# Fitting a nanobody to a charged, ridged helical face

The target is a stress responsive protein from Bacteroidota, and the sequence shown may be only one domain of it. The binder is a nanobody, a single antibody domain that makes contact mostly through three loops, CDR1 to CDR3. The site is mostly helical, and its chemistry is mixed: small greasy side chains sit among acids, bases and an amide. A binder has to bury the greasy parts without stranding the charges. Both the structures and the effects on binding described here are computed, presumably reasonable guesses rather than measurements.

Target sequence: MIRHIVMFKLKQEYSAEEKAKYAAEIKEKLVMLPAKIPVIKKYEVGLDVLQTDRSYDIVLIAEFEDIKALDKYTVHPDHQEAVVLIRKHRNEIAVLDYKF

Starting nanobody sequence: EVQLQESGGGLVQAGGSLRLSCAASGSGFSTSVAGWYRQAPGKQREVVAVISSTGFAKYVDSVKGRFTISRDNAKNTVYLQMNSLKPEDTAVYYCNVEILKPGYYEEWGKGTLVTVSS

A model of the two together, with the target as the first chain:
């Protein structure tokens, strides 16, 4: 199994209200993906609650059977629409993929 | 791996138009997410427009209705049509391509200068 973890920081010039609005929009787009992309085994989207200087704003945690399943997810048209939305609003991204 | 070459920048009067092109070499462009970013003097690089491999696009609010991002996967090229240009659009414009296949990598072009005079 592969666990896929992605974190985003939204644009620093966004107000707290703007960050909350765009984070919710991104989460809504992401949580619809499991219904459209069969290779997704587990899928969780979380919004940060502490909002410290070191905090990211959004986390995605997903599980796939193998790297081939992860690749099918990453190139999937519905996933790419979410990536386009995220890239409009994000300042930073961090990614980690590991076997378990 | 992919290498990017921008073209189409220059000096233009306010209200004018320019079309930027970004030619990609290498493999993986047809499954990429591509975009145009810009950086004005003394400012951070900001997104202008992003487009999926199938043509789904989003724009920053300041350029909506004036700029159009498009792509030609057969030519490995992404375009930015810039209409109704304003002095605040003056910046170095950068092409970006994110390859979503194994190896997860992105590339940036060297940038092309767009200057909009009043």
């Amino acid at each position: 199994m592969i666990r896929h973890i992605v974190m985003f920081k939204l644009k620093q010039e966004y107000s707290a209200e703007e960050k909350a609005k765009y984070a919710a929009e991104i989460k809504e787009k992401l949580v619809m993906l499991p219904a459209k992309i069969p290779v997704i085994k587990k899928y969780e989207v979380g919004l940060d609650v502490l909002q410290t200087d070191r905090s990211y704003d959004i986390v995605l945690i997903a599980e796939f059977e193998d790297i081939k399943a992860l690749d099918k997810y990453t190139v999937h048209p519905d996933h790419q629409e979410a990536v386009v939305l995220i890239r409009k609003h994000r300042n930073e991204i961090a990614v980690l993929d590991y076997k378990f | 791996e992919v290498q990017l070459q921008e073209s189409g920048g220059g000096l233009v009067q306010a209200g004018g138009s320019l079309r930027l092109s970004c030619a990609a070499s290498g493999s993986g462009f047809s499954t990429s997410v591509a975009g145009w970013y810009r950086q004005a003097p003394g400012k951070q690089r900001e997104v202008v427009a992003v487009i999926s491999s199938t043509g789904f696009a989003k724009y920053v609010d300041s350029v909506k209705g004036r700029f159009t991002i498009s792509r030609d996967n057969a030519k490995n090229t992404v375009y930015l049509q810039m209409n109704s240009l304003k002095p605040e659009d003056t910046a170095v414009y950068y092409c970006n391509v994110e390859i979503l296949k194994p190896g997860y990598y992105e590339e940036w072009g060297k940038g092309t200068l767009v200057t909009v005079s009043s």

Residues are numbered sequentially along each chain. In the starting model, the binder's E98 and E106 formed salt bridges with the target's R87, while Y37 and N96 hydrogen-bonded to it. V33, V50 and F56 packed around the target's V83 and V84, with F56 also against E81. S53 hydrogen-bonded to Q80 through both its backbone and its side chain. In CDR3, L100 and P102 reached T74, Q80 and D71. Two binder lysines, K58 and K64, lay on the side of the interface near the target's K88.

## Trial 1: L to M at position 100

This mutation was in CDR3, where L100 packed on the target's T74 and Q80. It was predicted to be harmless, ranking level with the starting design, which stayed the reference. M100 kept T74 and exchanged Q80 for V75 and V83. Both side chains are greasy and similar in size, which probably explains the small effect.

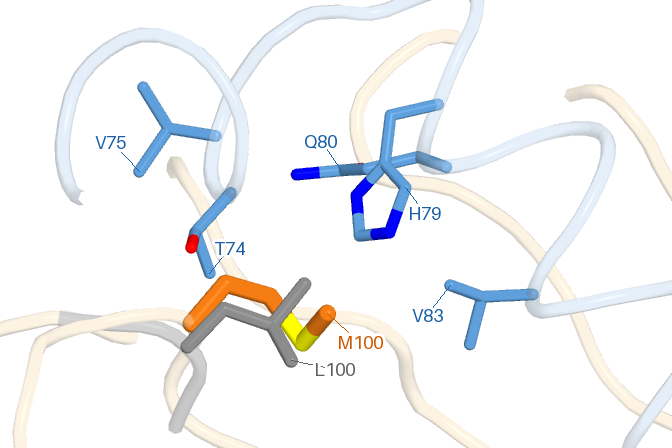
L to M at position 100, with the old side chain in gray, the new one in orange and the target's T74, V75, H79, Q80 and V83 in blue. Each close-up shows one of several predicted models, with close polar atoms joined by dashes; only those that persist from model to model count as bonds in the text.

## Trial 2: S to T at position 52

S52, in CDR2, packed on the target's Q80. The mutation added one methyl group while keeping the hydroxyl. It was predicted to be strongly harmful and ranked far lower, so the reference was unchanged. T52 had no reliable modelled placement against the target. Since the hydroxyl was retained, the extra bulk is the likelier problem.

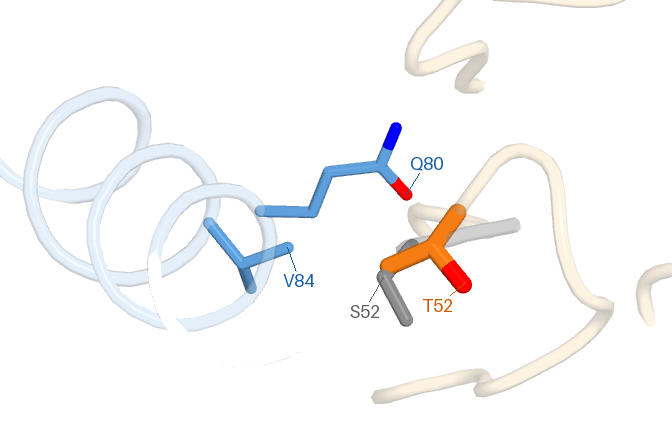
S to T at position 52, shown near the target's Q80 and V84.

## Trial 3: S to K at position 52 and K to E at position 58

Two CDR2 residues changed together. S52 packed on the target's Q80, and K58 packed on V84. The pair ranked far lower than the reference, which was kept. Neither new side chain was placed with confidence. A long, charged lysine is a poor substitute for a small serine in a close contact, but the pair cannot show how much of the predicted harm came from either mutation.

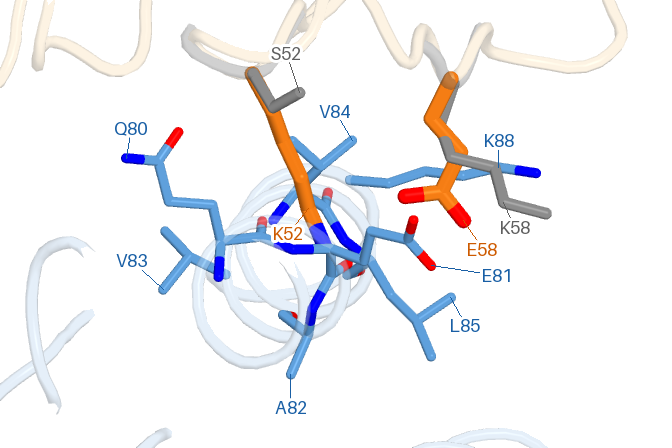
S to K at position 52 and K to E at position 58, laid onto the earlier design's pose near the target's Q80, V84 and K88.

## Trial 4: V to A at position 50

V50, in CDR2, packed on the target's V84 and R87. Trimming it to alanine was predicted to be strongly harmful, and the reference stood. The model gave no dependable position for A50. The smaller side chain probably leaves too little greasy surface to cover V84 and the carbon chain of R87.

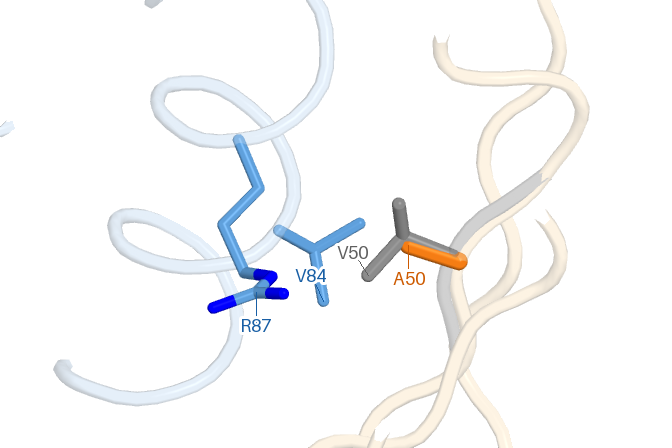
V to A at position 50, laid onto the earlier design's pose beside the target's V84 and R87.

## Trial 5: F to H at position 56

F56, in CDR2, packed on the target's E81 and V84. Histidine is also a ring, but a smaller and more polar one. The mutation ranked lower, a plain loss rather than a drastic one, and was not carried forward. H56 was not confidently placed. Its polarity probably suits V84 less well than phenylalanine does.

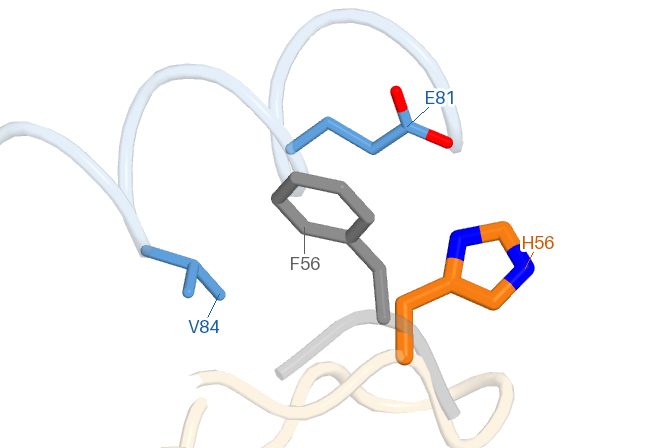
F to H at position 56, facing the target's E81 and V84.

## Trial 6: Y to T at position 59

Y59, at the end of CDR2, hydrogen-bonded to the target's K88 through its backbone. The mutation replaced a large aromatic side chain with a small one. It ranked far lower, leaving the reference in place, and T59 had no trustworthy pose. Threonine has a backbone too, so the listed contact does not by itself explain the result. Loss of aromatic bulk is a reasonable suspicion.

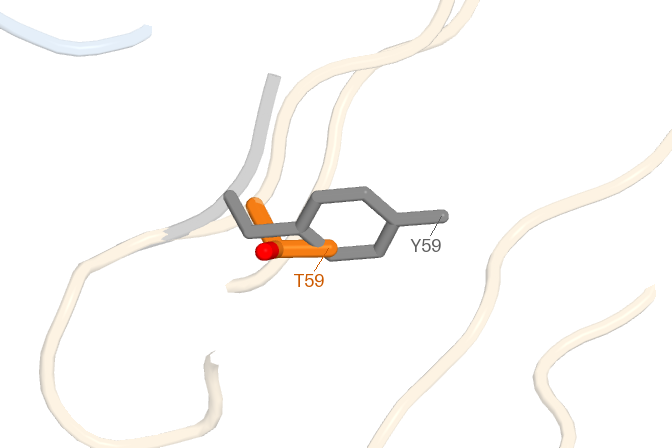
Y to T at position 59, laid onto the earlier design's pose, with no target residue close enough to be drawn.

## Trial 7: K to A at position 58

K58, which packed on the target's V84, was changed on its own this time, to a small neutral residue. The mutation was predicted to be helpful and ranked higher, so the design with A58 became the new reference. A58 made only slight contact with V84 and K88. The gain therefore did not come from fuller packing; removing a positive charge near the target's K88 is the likelier reason.

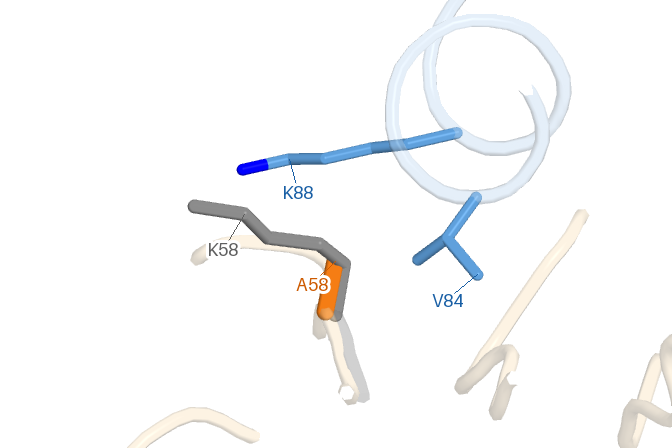
K to A at position 58, near the target's V84 and K88.

## Trial 8: V to H at position 33

V33, in CDR1, packed on the target's Q80 and V83. Histidine is larger and more polar. The mutation was predicted to be strongly harmful, and the A58 design remained the reference. H33 could not be placed with confidence. A compact greasy contact had probably been replaced by one that fits V83 poorly.

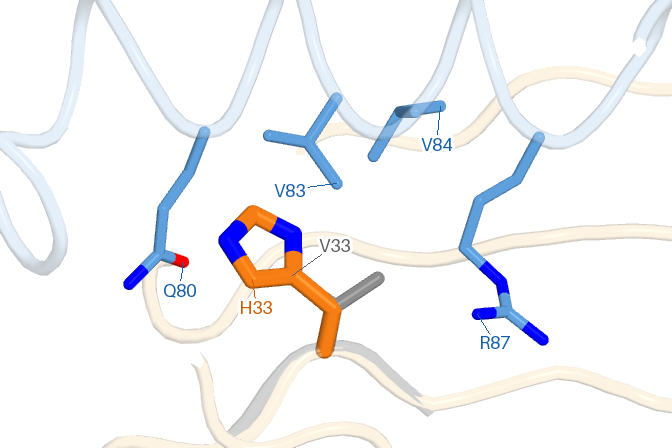
V to H at position 33, laid onto the earlier design's pose near the target's Q80, V83, V84 and R87.

## Trial 9: F to T at position 56 and A to V at position 57

F56 packed on the target's E81 and V84, while its neighbor A57 only grazed V84. Together the two mutations ranked far lower, and the reference was retained. Neither new residue had a reliable modelled position. Losing the aromatic ring at 56 is a plausible contributor, but the trial does not separate it from the added bulk at 57.

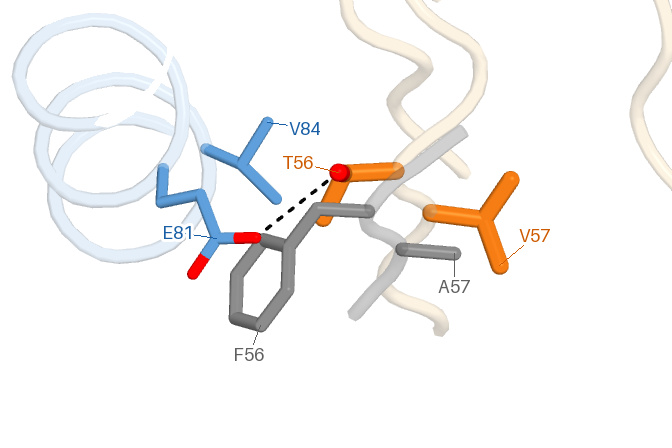
F to T at position 56 and A to V at position 57, facing the target's E81 and V84.

## Trial 10: S to V at position 52 and Y to N at position 59

S52 packed on the target's Q80, and Y59 gave a backbone hydrogen bond to K88. The combination was predicted to be strongly harmful and was dropped. Both new side chains lacked a confident placement. Valine is bulkier than serine, and asparagine lacks tyrosine's aromatic ring; either change could have contributed.

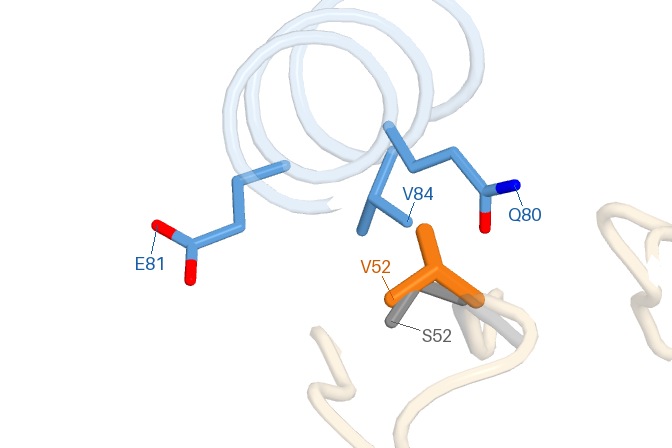
S to V at position 52, laid onto the earlier design's pose near the target's Q80, E81 and V84.

## Trial 11: S to D at position 52 and F to H at position 56

Here S52's packing on the target's Q80 and F56's packing on E81 and V84 were altered together. The pair ranked far lower, so the reference did not move. The model settled on no clear pose for D52 or H56. Histidine at 56 had already ranked lower alone, and the new negative charge at 52 may have added to the harm, though this trial cannot divide the blame.

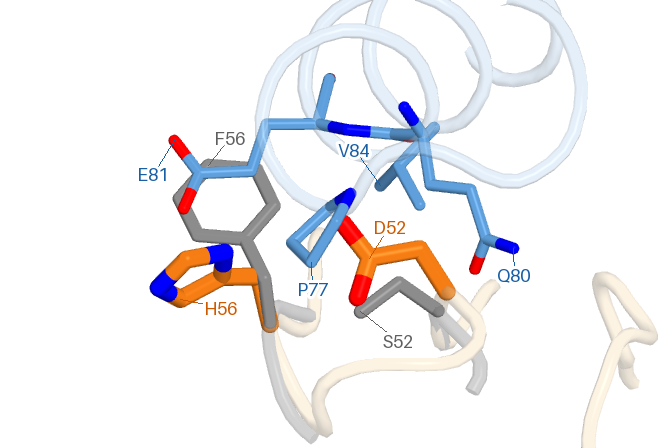
S to D at position 52 and F to H at position 56, laid onto the earlier design's pose near the target's P77, Q80, E81 and V84.

## Trial 12: E to Q at position 106

E106, in CDR3, formed a salt bridge with the target's R87. Glutamine is nearly the same size but uncharged. The mutation was predicted to be harmful and ranked lower, so E106 was kept. Q106 still hydrogen-bonded to R87, which suggests that the negative charge itself mattered opposite this arginine.

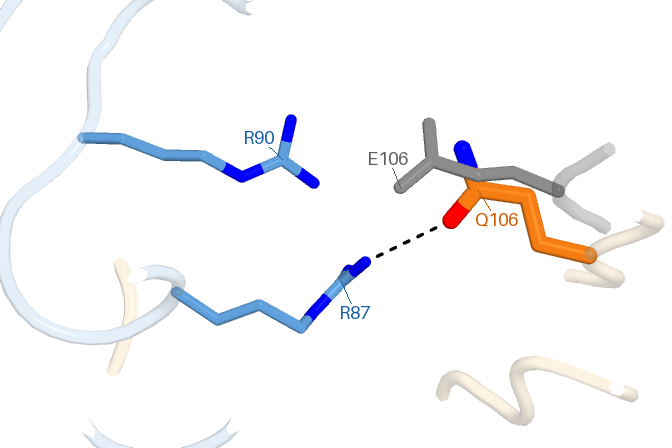
E to Q at position 106, near the target's R87 and R90.

## Trial 13: Y to W at position 59 and L to M at position 100

Y59 gave a backbone hydrogen bond to the target's K88, and L100 packed on T74 and Q80. The pair ranked higher, and the design carrying W59 and M100 became the reference. W59 now only brushed K88, M100 packed on T74 and V75, and the binder's K64 no longer sat close to K88. Methionine alone had ranked level in the starting design, so tryptophan may account for much of the gain, but it was not tested alone.

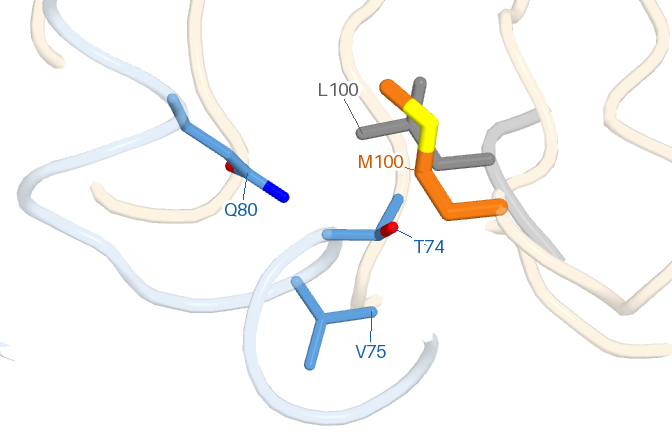
L to M at position 100, shown with the target's T74, V75 and Q80.

## Trial 14: G to S at position 28 and Y to T at position 105

Neither G28, in CDR1, nor Y105, in CDR3, had a steady contact with the target. Together the mutations were predicted to be helpful, and both were carried into a new reference. S28 and T105 did not touch the target steadily either. Elsewhere, M100 gained packing on Q80 and P102 on T74, while T31 lost its backbone hydrogen bond to Q80. These shifts do not clearly explain the result, and the two mutations cannot be separated.

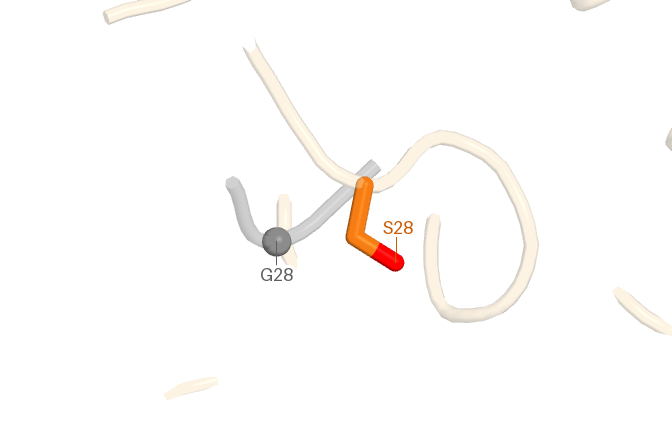
G to S at position 28, with no target residue close enough to be drawn.

## Trial 15: A to T at position 57

A57 made a slight contact with the target's V84. The mutation was predicted to be harmless: it ranked level with the reference, which still carried alanine afterward. T57 touched V84 just as lightly, consistent with a position at the edge of the contact.

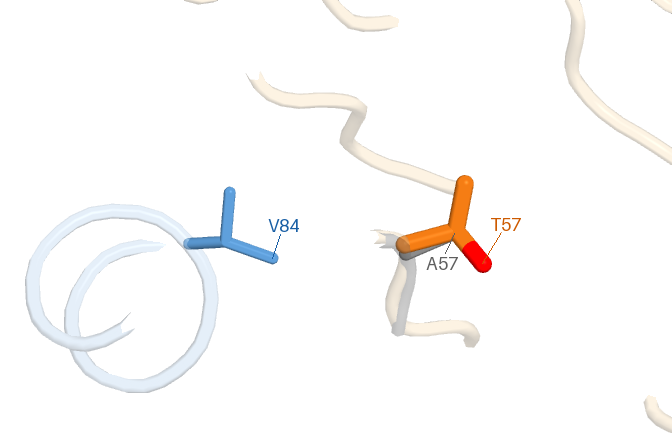
A to T at position 57, beside the target's V84.

## Trial 16: T to V at position 31

In the reference, T31 of CDR1 packed on the target's V75. The mutation ranked higher, and the design with V31 became the reference. V31 itself had no steady contact. V33 gained packing on V84, and G103 gained a backbone hydrogen bond to D71, but M100 lost Q80 and V83, and P102 lost L70. With contacts both won and lost, the cause remains unclear.

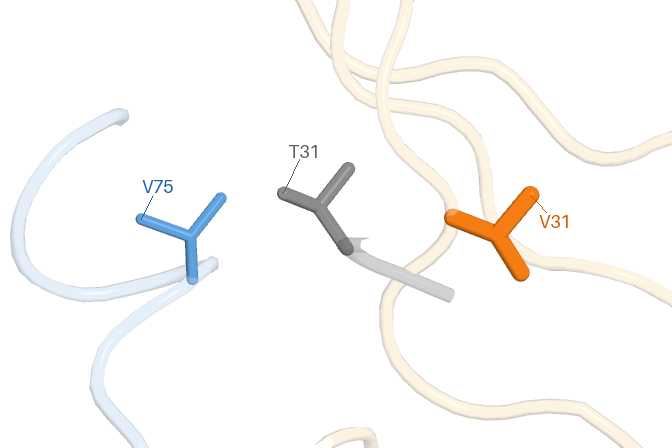
T to V at position 31, near the target's V75.

## The overall best design

The best design was the one reached with V31. It differs from the start by G28S, T31V, K58A, Y59W, L100M and Y105T, and it ranked far higher in the predictions. Its modelled interface is confident. The contacts to R87 persist, and W59 again shows a backbone hydrogen bond to K88.

Final nanobody sequence: EVQLQESGGGLVQAGGSLRLSCAASGSSFSVSVAGWYRQAPGKQREVVAVISSTGFAAWVDSVKGRFTISRDNAKNTVYLQMNSLKPEDTAVYYCNVEIMKPGYTEEWGKGTLVTVSS

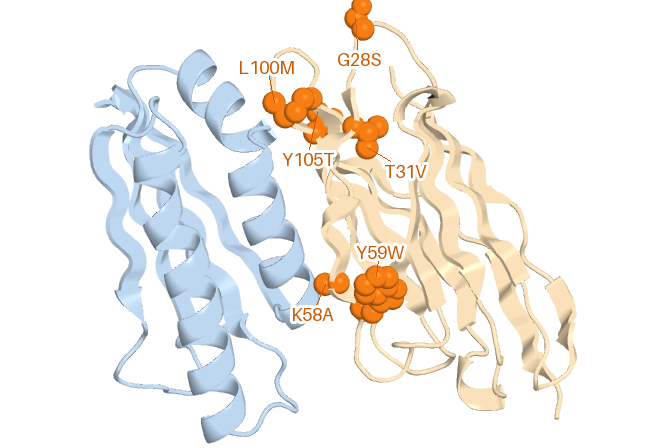
The whole final complex, with the target in pale blue, the binder in pale orange and the side chains that differ from the start as orange spheres.

## What this target wants from a binder

The predictions favor meeting the target's R87 with negative charge. E98 and E106 both form salt bridges to it, and at 106 a neutral glutamine ranked lower despite keeping a hydrogen bond. Y37 and N96 add hydrogen bonds but were never varied.

Around V83 and V84, they favor greasy side chains of the right size: valine at 33 and 50, and phenylalanine at 56. Histidine at 33, alanine at 50 and histidine at 56 each ranked lower alone.

Beside Q80, position 52 favors serine. Threonine alone ranked far lower; lysine, valine and aspartate also did, but always with a second mutation. S53 hydrogen-bonds to Q80 and was not tested.

Near K88, the predictions favor alanine over lysine at 58, so extra positive charge is best avoided there. Glutamate at 58 remains unresolved, because it was tried only alongside lysine at 52. Position 59 appears to need a large aromatic: threonine ranked far lower alone, asparagine did so in a pair, and tryptophan appeared in a pair that ranked higher.

Some positions are more forgiving or less understood. Leucine and methionine were interchangeable at 100 when compared directly, as were alanine and threonine at 57. Valine at 31 was favored over threonine, and serine at 28 with threonine at 105 was favored as a pair, but the contacts explain neither gain well.